User: Which surface of the target does this 63-residue minibinder cover? The target is a periplasmic heavy metal sensor from Caldithrix sp.

Target: MRISNSVLKHTGLCCTIILFTLVGTILGQPRRRTLPDSSEIGVMVDTLAANLTLSDSVKSKVNRVYFASFTELKKELGGNRDDFRAMRNIRREITEKREKDTMALLNDKQKKAFTKIIEKRHNQMRERMKERRRQF

Starting binder: EDVELSASMLRDFLRLAETAESLARALKSASSKGDKKAKKKVKKEVVKAIDQMDDIYEVLYGN

A model of the two together, with the target as the first chain:
Amino acid sequence: MRISNSVLKHTGLCCTIILFTLVGTILGQPRRRTLPDSSEIGVMVDTLAANLTLSDSVKSKVNRVYFASFTELKKELGGNRDDFRAMRNIRREITEKREKDTMALLNDKQKKAFTKIIEKRHNQMRERMKERRRQF
Amino acid sequence: EDVELSASMLRDFLRLAETAESLARALKSASSKGDKKAKKKVKKEVVKAIDQMDDIYEVLYGN
């Protein structure tokens, strides 16, 4: 089977334009691995502890919640590599549980601050999805 | 393991983006011809491709 030069040119040009645009938007994003390693999880907890002014005792408990949560995520995503909707649902469930377990460790002032952090993350994701839909 | 998964998902994301671009061109063609049936059908496929891209994006970059 032969592909005509005209078809090959149009296909190659479209792929180049799409890849250049989308790679640029992906590479320009804050990079975060799907599954953070131990050092990255530690930084996440350190940052949260600073933002919420956590005591050492509460920080230690949040650290255990975060490590357990990402350990579970690694296990569950490893089993669902071909179903993106299922993987998205698994990530949402594990994230929601982590947030709930963390919230339970916080006083009222810290809960309000954590809620704002969570809402900001959700809004950022929603904005990314809206931008993508406008492009097509 | 994690790098391999991320690379595979990024590849699928880019493949879906190419599909969406091809469908966007088909949408323009159907619109310029006034073919309402083809336009509706192609728009449905564009939305489906974008939904799959959103799923991948959330797995890669969700919190």
């Amino acid at each position: 089977m032969r592909i005509s030069n005209s078809v090959l040119k149009h296909t190659g040009l479209c792929c180049t334009i799409i890849l250049f645009t989308l790679v640029g938007t992906i590479l320009g994003q804050p990079r975060r691995r799907t599954l953070p390693d131990s050092s990255e999880i530690g930084v996440m907890v350190d940052t949260l502890a600073a933002n919420l002014t956590l005591s050492d005792s509460v920080k230690s408990k949040v650290n255990r919640v975060y490590f357990a949560s990402f350990t579970e995520l690694k296990k569950e995503l490893g089993g669902n590599r071909d179903d993106f909707r299922a993987m998205r649902n698994i990530r949402r469930e594990i994230t929601e549980k982590r947030e709930k377990d963390t919230m339970a460790l916080l006083n009222d002032k810290q809960k309000k601050a954590f809620t704002k952090i969570i809402e900001k993350r959700h809004n950022q994701m929603r904005e990314r999805m809206k931008e993508r839909r406008r492009q097509f | 393991e994690d790098v391999e998964l991320s690379a595979s998902m990024l590849r699928d994301f880019l493949r879906l983006a190419e599909t969406a671009e091809s469908l966007a061109r088909a949408l323009k063609s159907a619109s310029s011809k006034g073919d309402k049936k083809a336009k509706k059908k192609v728009k449905k496929e564009v939305v489906k491709a974008i939904d799959q891209m959103d799923d991948i994006y959330e797995v890669l970059y969700g919190n």

Expert: The binder's two helices cover a largely helical surface that mixes hydrophobic residues, including Leu35, Phe84, Met87 and Phe136, with arginines such as Arg85, Arg88, Arg132 and Arg133. All structures and binding outcomes here are computed, and none has been tested experimentally.

User: The first candidate changes alanine 20 to methionine and glutamate 58 to aspartate. The alanine touches target Phe136, and the glutamate pairs with target Arg92. Is predicted binding stronger or weaker than at the start?

Expert: Much weaker, with no reliable placement on the target. Methionine may crowd Phe136, or the shorter acid may fall short of Arg92. The starting design remains the incumbent, the best so far, on which each candidate builds.

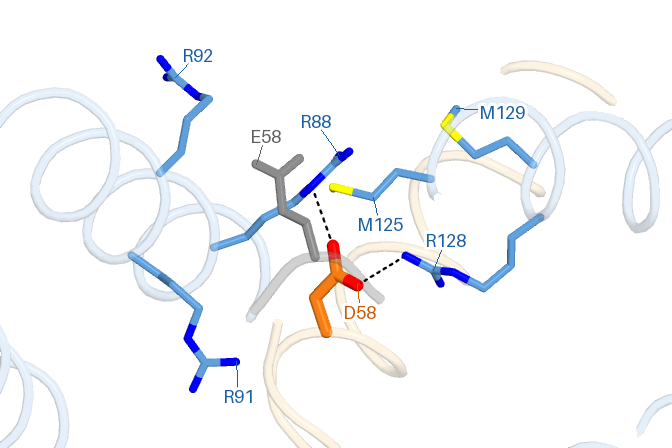
Glutamate 58 to aspartate, with the old side chain gray, the new one orange and target residues, including Arg88 and Arg92, blue. These views use one predicted model apiece and draw its polar contacts as dashes; the text goes by what most predictions agree on, which may be fewer bonds.

User: Next come arginine 25 to tyrosine, aspartate 55 to tyrosine and asparagine 63 to aspartate. The arginine has no steady partner, the aspartate pairs with target Arg85 and Arg88, and the asparagine grazes the target. Is predicted binding worse?

Expert: Yes, far worse, and no convincing complex forms. Losing two salt bridges is a plausible cause, though the three effects cannot be separated.

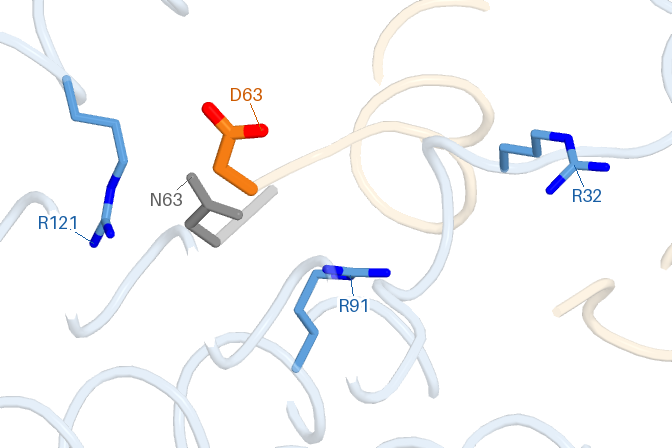
Asparagine 63 to aspartate, with target Arg32, Arg91 and Arg121.

User: What about aspartate 2 to methionine, beside target Leu35, and isoleucine 50 to leucine, against target Arg133 and Phe136? Is modelled binding tighter or looser?

Expert: Tighter, so both carry forward. Binder Met2 touches target Lys74 as well as Leu35, while binder Leu50 keeps the same partners. A flexible nonpolar chain probably suits Leu35 better than an acid does.

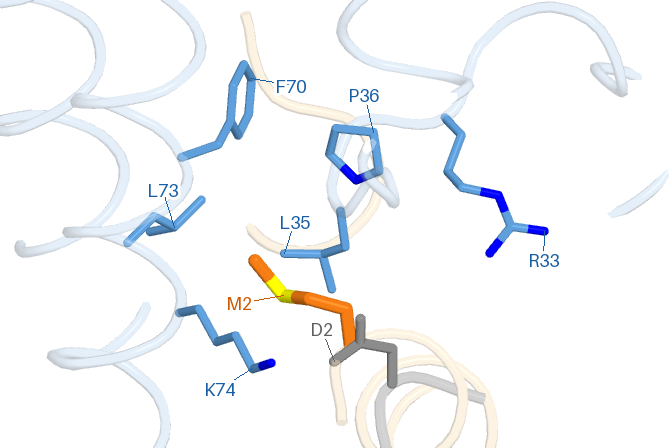
Aspartate 2 to methionine, with target Leu35, Phe70, Leu73 and Lys74.

User: Take phenylalanine 13 to histidine, alanine 20 to phenylalanine and leucine 50 to isoleucine. Binder Phe13 meets target Leu22, Ile26 and Arg132, and the others touch target Phe136. Is this expected to outperform the incumbent?

Expert: No, it falls far behind and finds no dependable position. Histidine may be too polar for that patch, and a ring at position 20 too bulky.

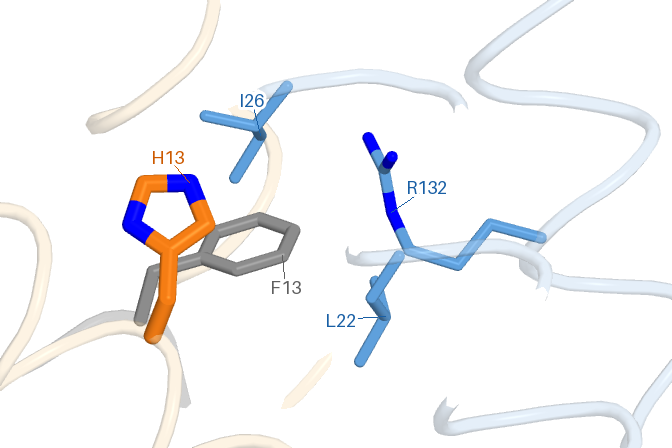
Phenylalanine 13 to histidine, overlaid on the earlier pose, with target Leu22, Ile26 and Arg132.

User: Would valine 3 to arginine with glutamate 21 to histidine bind better or worse? The valine has no lasting contact, and the glutamate touches target Cys15.

Expert: Better, by prediction, making this the incumbent. Binder Arg3 forms a salt bridge with target Asp37, and binder His21 rests against target Phe136. Either the charge pair or the ring contact could explain the gain.

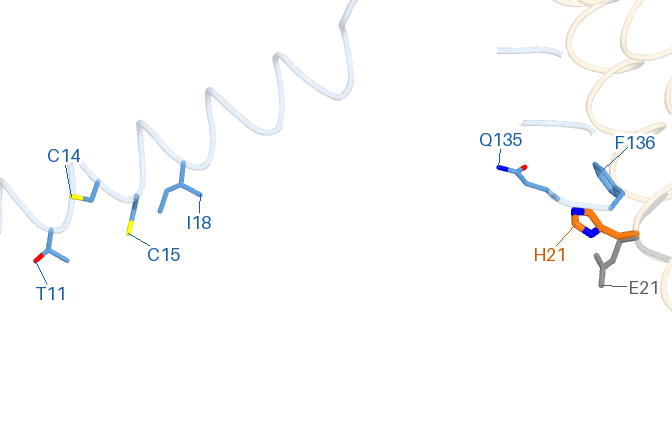
Glutamate 21 to histidine, with target Cys15 and Phe136.

User: Now leucine 5 to isoleucine and valine 59 to threonine. The leucine touches target Leu35 and Leu77, and the valine sits among target Leu77, Met87 and Arg88. Stronger or weaker?

Expert: Predicted binding is much weaker, with no trustworthy pose. Threonine resembles valine in shape, but its hydroxyl may be costly in a mostly nonpolar site.

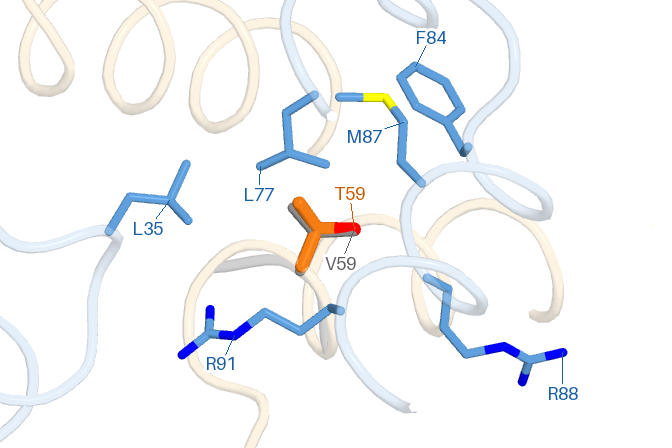
Valine 59 to threonine, overlaid on the earlier pose, with target Leu77, Met87 and Arg88.

User: Is binding worse with aspartate 12 to serine and threonine 19 to isoleucine? Only the aspartate has a steady partner, target Phe84.

Expert: No, the predictions are comparable, and the incumbent stays. Binder Ser12 still touches Phe84 and Ile19 gains no partner, so the charge at position 12 seems dispensable.

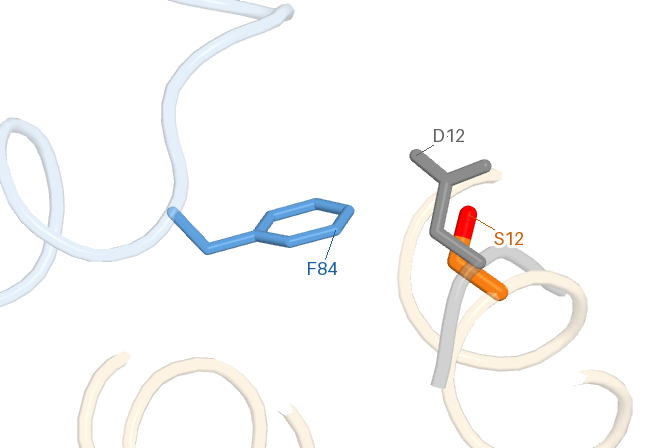
Aspartate 12 to serine, with target Phe84.

User: In the second helix, consider methionine 53 to phenylalanine and isoleucine 56 to leucine. The methionine contacts target Arg132 and Phe136, the isoleucine target Phe84. Tighter or looser?

Expert: Much looser in the model. Binder Leu56 keeps Phe84, but the binder shifts, and its Phe53 meets target Leu22, Thr25 and Arg132. The rigid ring may force that move, which costs contacts at binder positions 9, 13 and 20.

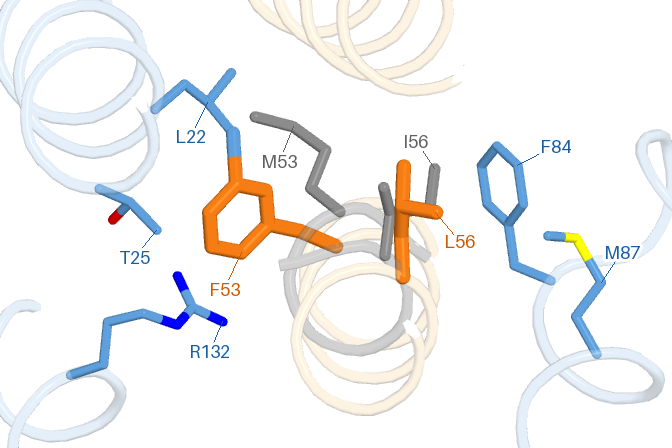
Methionine 53 to phenylalanine and isoleucine 56 to leucine, with the old binder superimposed on the new pose beside target Leu22, Phe84 and Arg132.

User: Does arginine 3 to lysine with glycine 62 to tryptophan outperform the incumbent? The arginine pairs with target Asp37, while the glycine, in the tail, skims target Arg91, Arg121 and Met125.

Expert: No, it is predicted to underperform. Binder Lys3 pairs with target Glu40, and the tryptophan covers target residues including Leu35, Pro36 and Met44. However, binder Val59 loses its backbone hydrogen bond to target Arg91, so the added contacts may displace more useful ones.

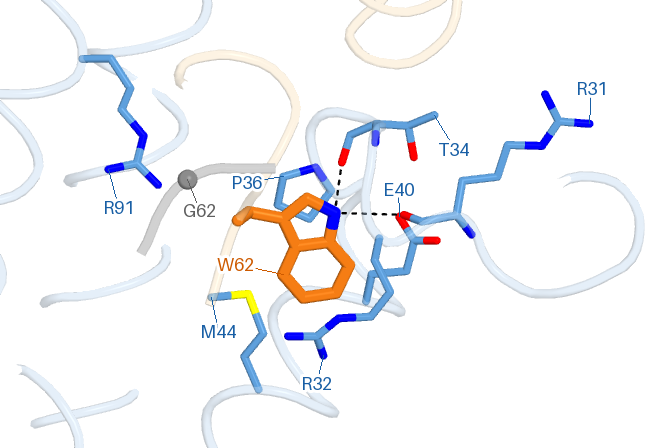
Glycine 62 to tryptophan, with the old binder superimposed on the new pose beside target Thr34, Pro36 and Met44.

User: Would alanine 20 to glycine and aspartate 55 to leucine bind better or worse? The alanine touches target Phe136, and the aspartate bridges target Arg85 and Arg88.

Expert: Worse, as computed. Glycine hardly reaches Phe136, and leucine lies against target Phe84, Arg85 and Arg88 without pairing charges. Nonpolar contact probably cannot replace those salt bridges, and glycine may also loosen the helix.

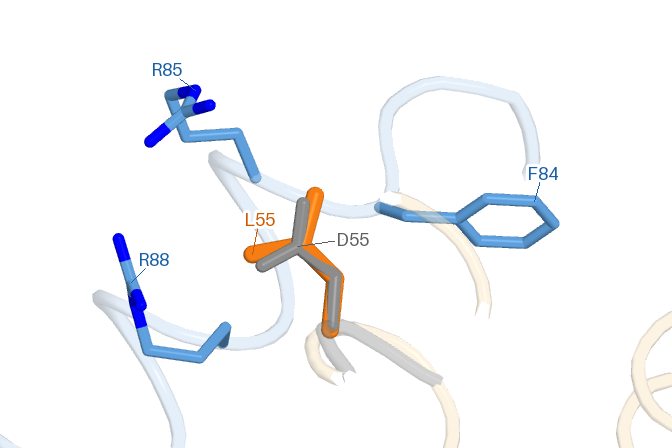
Aspartate 55 to leucine, with the old binder superimposed on the new pose beside target Phe84, Arg85 and Arg88.

User: Next is alanine 20 to glutamine, again at target Phe136, with valine 47 to isoleucine, which has no regular partner. Stronger or weaker?

Expert: Weaker, the prediction says. Glutamine still touches Phe136 and isoleucine stays off the interface, so the contacts do not explain the loss.

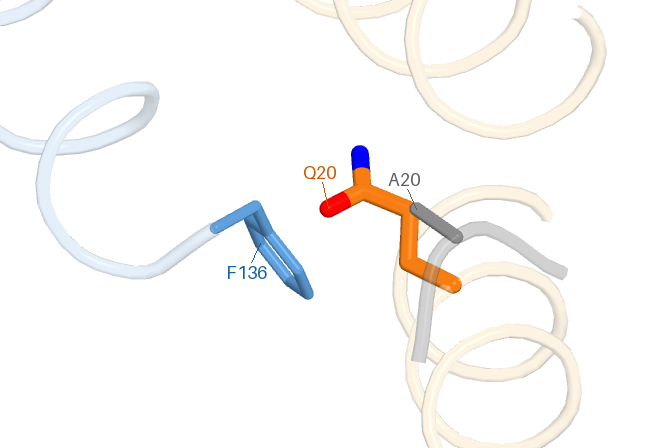
Alanine 20 to glutamine, with target Phe136.

User: Is arginine 3 to glutamate with aspartate 54 to phenylalanine worse? The arginine pairs with target Asp37, the aspartate with target Arg132 and Arg133.

Expert: Yes, predicted binding is far worse. Those salt bridges vanish and the binder moves, its Phe54 meeting target Leu22, Arg132 and Phe136. The charge pairs likely help hold the helices in place.

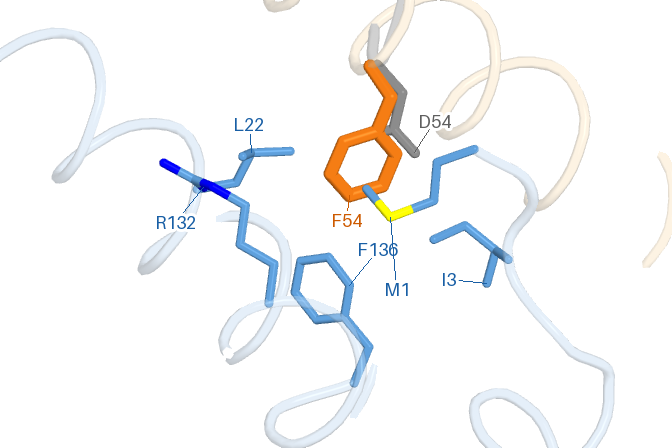
Aspartate 54 to phenylalanine, with the old binder superimposed on the new pose beside target Leu22, Arg132 and Phe136.

User: Consider glutamate 1 to serine, leucine 5 to isoleucine and asparagine 63 to aspartate. On the target, the glutamate touches Lys74, the leucine Leu35 and Leu77, and the asparagine Thr95, Arg121 and His122. Tighter or looser?

Expert: Tighter in the model, and all three are kept. Binder Asp63 pairs with target Arg98, perhaps outweighing repulsion from nearby target Glu99, while the serine and isoleucine make less contact than their predecessors. Since Ile5 and Asp63 are tolerated here, their companion replacements probably caused the earlier losses.

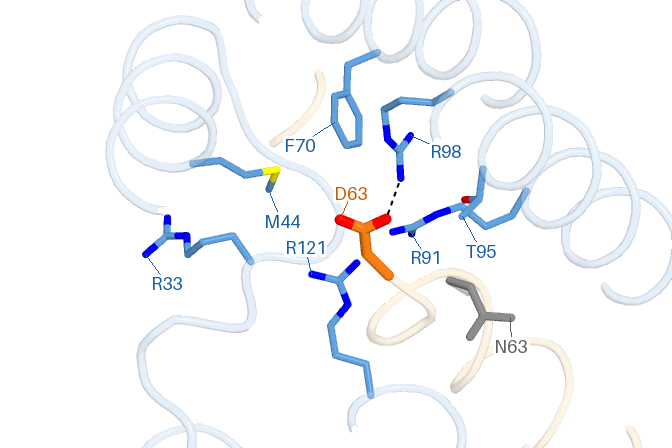
Asparagine 63 to aspartate, with target Arg91, Thr95 and Arg98.

User: Does methionine 9 to leucine with lysine 43 to glutamine outperform this incumbent? The methionine touches target Met87, and the lysine has no stable contact.

Expert: No, predicted performance is on par, so neither is kept. Binder Leu9 adds target Phe84, but losses elsewhere, including binder Glu58's packing against target Arg92, may offset that.

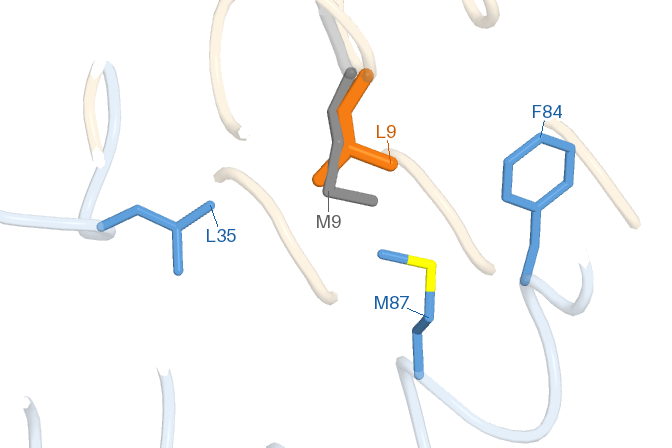
Methionine 9 to leucine, with target Leu35, Phe84 and Met87.

User: Would valine 59 to aspartate and aspartate 63 to threonine bind better or worse? The valine nestles against target Leu77, Met87 and Arg88, and the aspartate pairs with target Arg98.

Expert: Far worse by prediction, with no credible docking. Burying a charge at position 59 is probably costly, echoing the threonine there, and the tail also gives up its acid.

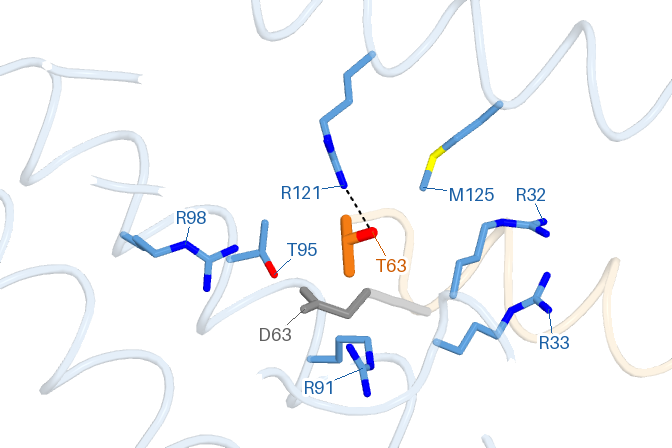
Aspartate 63 to threonine, with target Arg91, Thr95 and Arg98.

User: What about serine 8 to glycine and glutamate 18 to asparagine, where neither residue consistently touches the target? Stronger or weaker?

Expert: Neither; expected binding is about level, and the incumbent stays. The new residues also lack partners, which probably explains it.

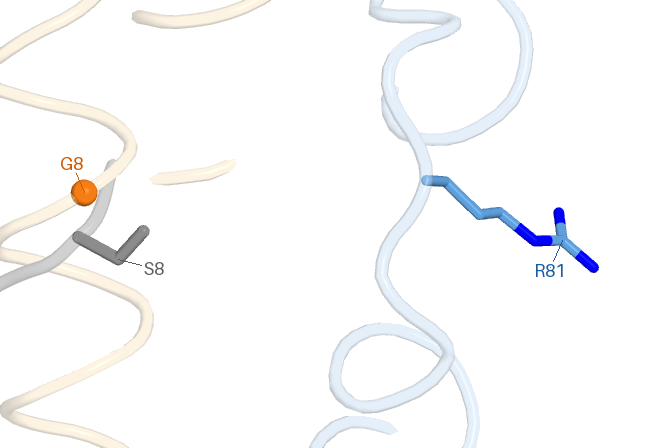
Serine 8 to glycine, with target Arg81.

User: Take leucine 14 to methionine, leucine 50 to tyrosine and tyrosine 57 to isoleucine. On the target, the first brushes Leu19, the second touches Arg133 and Phe136, and the third spans Met125, Arg128, Met129 and Arg132. Is binding worse?

Expert: No, it is computed to be comparable, and none is adopted. The methionine gains target Val23, while the new tyrosine loses Arg133 and the isoleucine loses Arg128. Gains and losses may cancel.

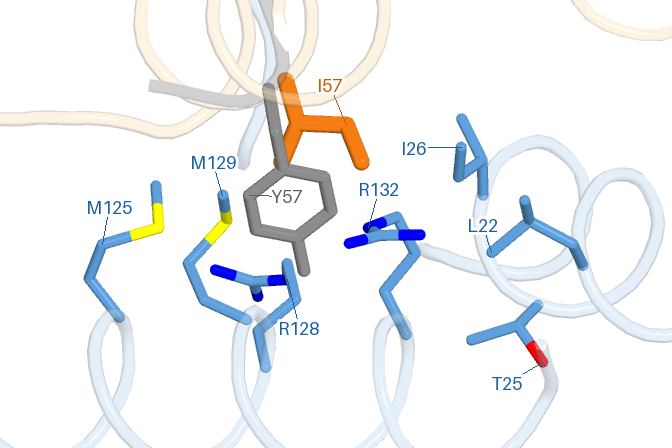
Tyrosine 57 to isoleucine, with target Met125, Arg128, Met129 and Arg132.

User: Now aspartate 12 to serine, at target Phe84, joins valine 59 to isoleucine, at target Leu77, Met87 and Arg88. Tighter or looser?

Expert: Neither; predicted affinity roughly matches the incumbent, which stays. Both keep their partners, and isoleucine adds target Phe84. Position 59 apparently accepts a slightly larger side chain that remains nonpolar.

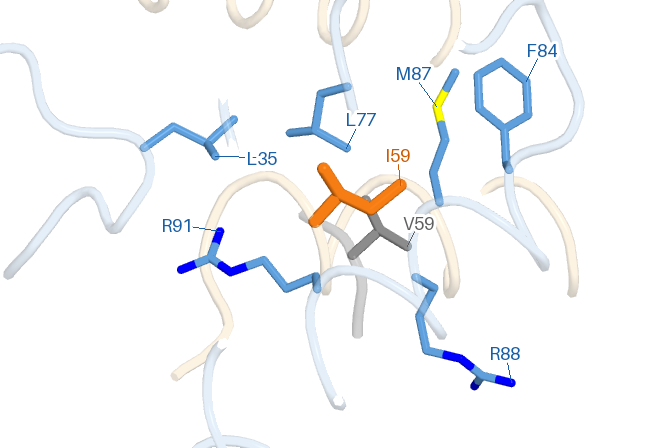
Valine 59 to isoleucine, with target Leu77, Phe84, Met87 and Arg88.

User: Does methionine 9 to leucine with alanine 17 to aspartate outperform the incumbent? The methionine touches target Met87, and the alanine has no steady partner.

Expert: Yes, it is predicted to, and both are kept. Binder Leu9 again adds target Phe84, while binder Asp17 only grazes target Ile26 and Phe136. Binder Ser6 gains hydrogen bonds to target Thr34 and the Leu35 backbone. The earlier Leu9 candidate only tied, so Asp17 may contribute, though its own contacts do not show how.

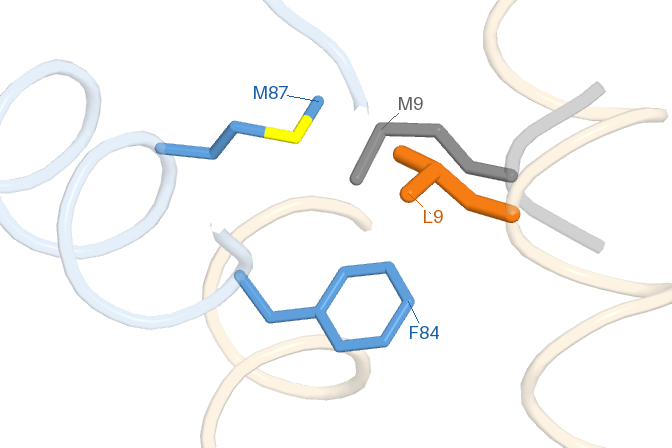
Methionine 9 to leucine, with target Phe84 and Met87.

User: Which design is best overall?

Expert: That last candidate, predicted to bind far better than the start, with a confidently modelled interface. It carries Ser1, Met2, Arg3, Ile5, Leu9, Asp17, His21, Leu50 and Asp63.

Final binder: SMREISASLLRDFLRLDETAHSLARALKSASSKGDKKAKKKVKKEVVKALDQMDDIYEVLYGD

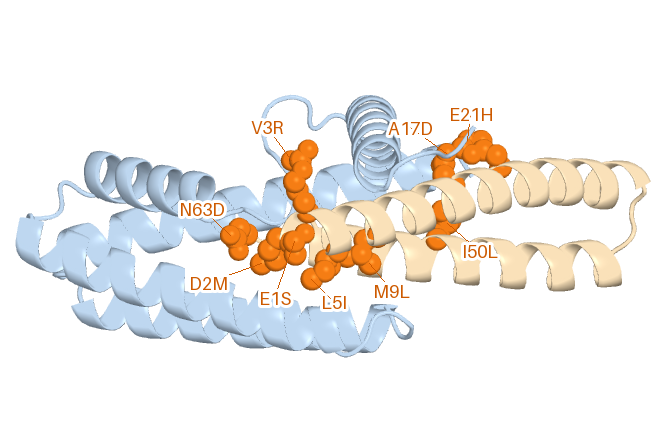
The final complex, with the target pale blue, the binder pale orange and side chains that differ from the start as orange spheres.

User: What does this target want from a binder?

Expert: The predictions favor nonpolar packing bordered by acids, although replacements always come in groups, so individual roles are inferred. On the binder's first helix, hydrophobic positions 2, 5 and 9 cover target Leu35, Leu77, Phe84 and Met87. Binder Phe13 lies against target Leu27 and Arg132, and binder Ala20, His21 and Leu50 surround target Phe136.

Acids at binder positions 51, 54, 55, 58 and 63 meet the target's arginines, and position 59 suits valine or isoleucine. The predictions argue against polar residues at 59, trading the acids at 54 or 55 for bulky uncharged groups, large rings at 53 or 62, and replacing Ala20, since every candidate that changes it falls behind.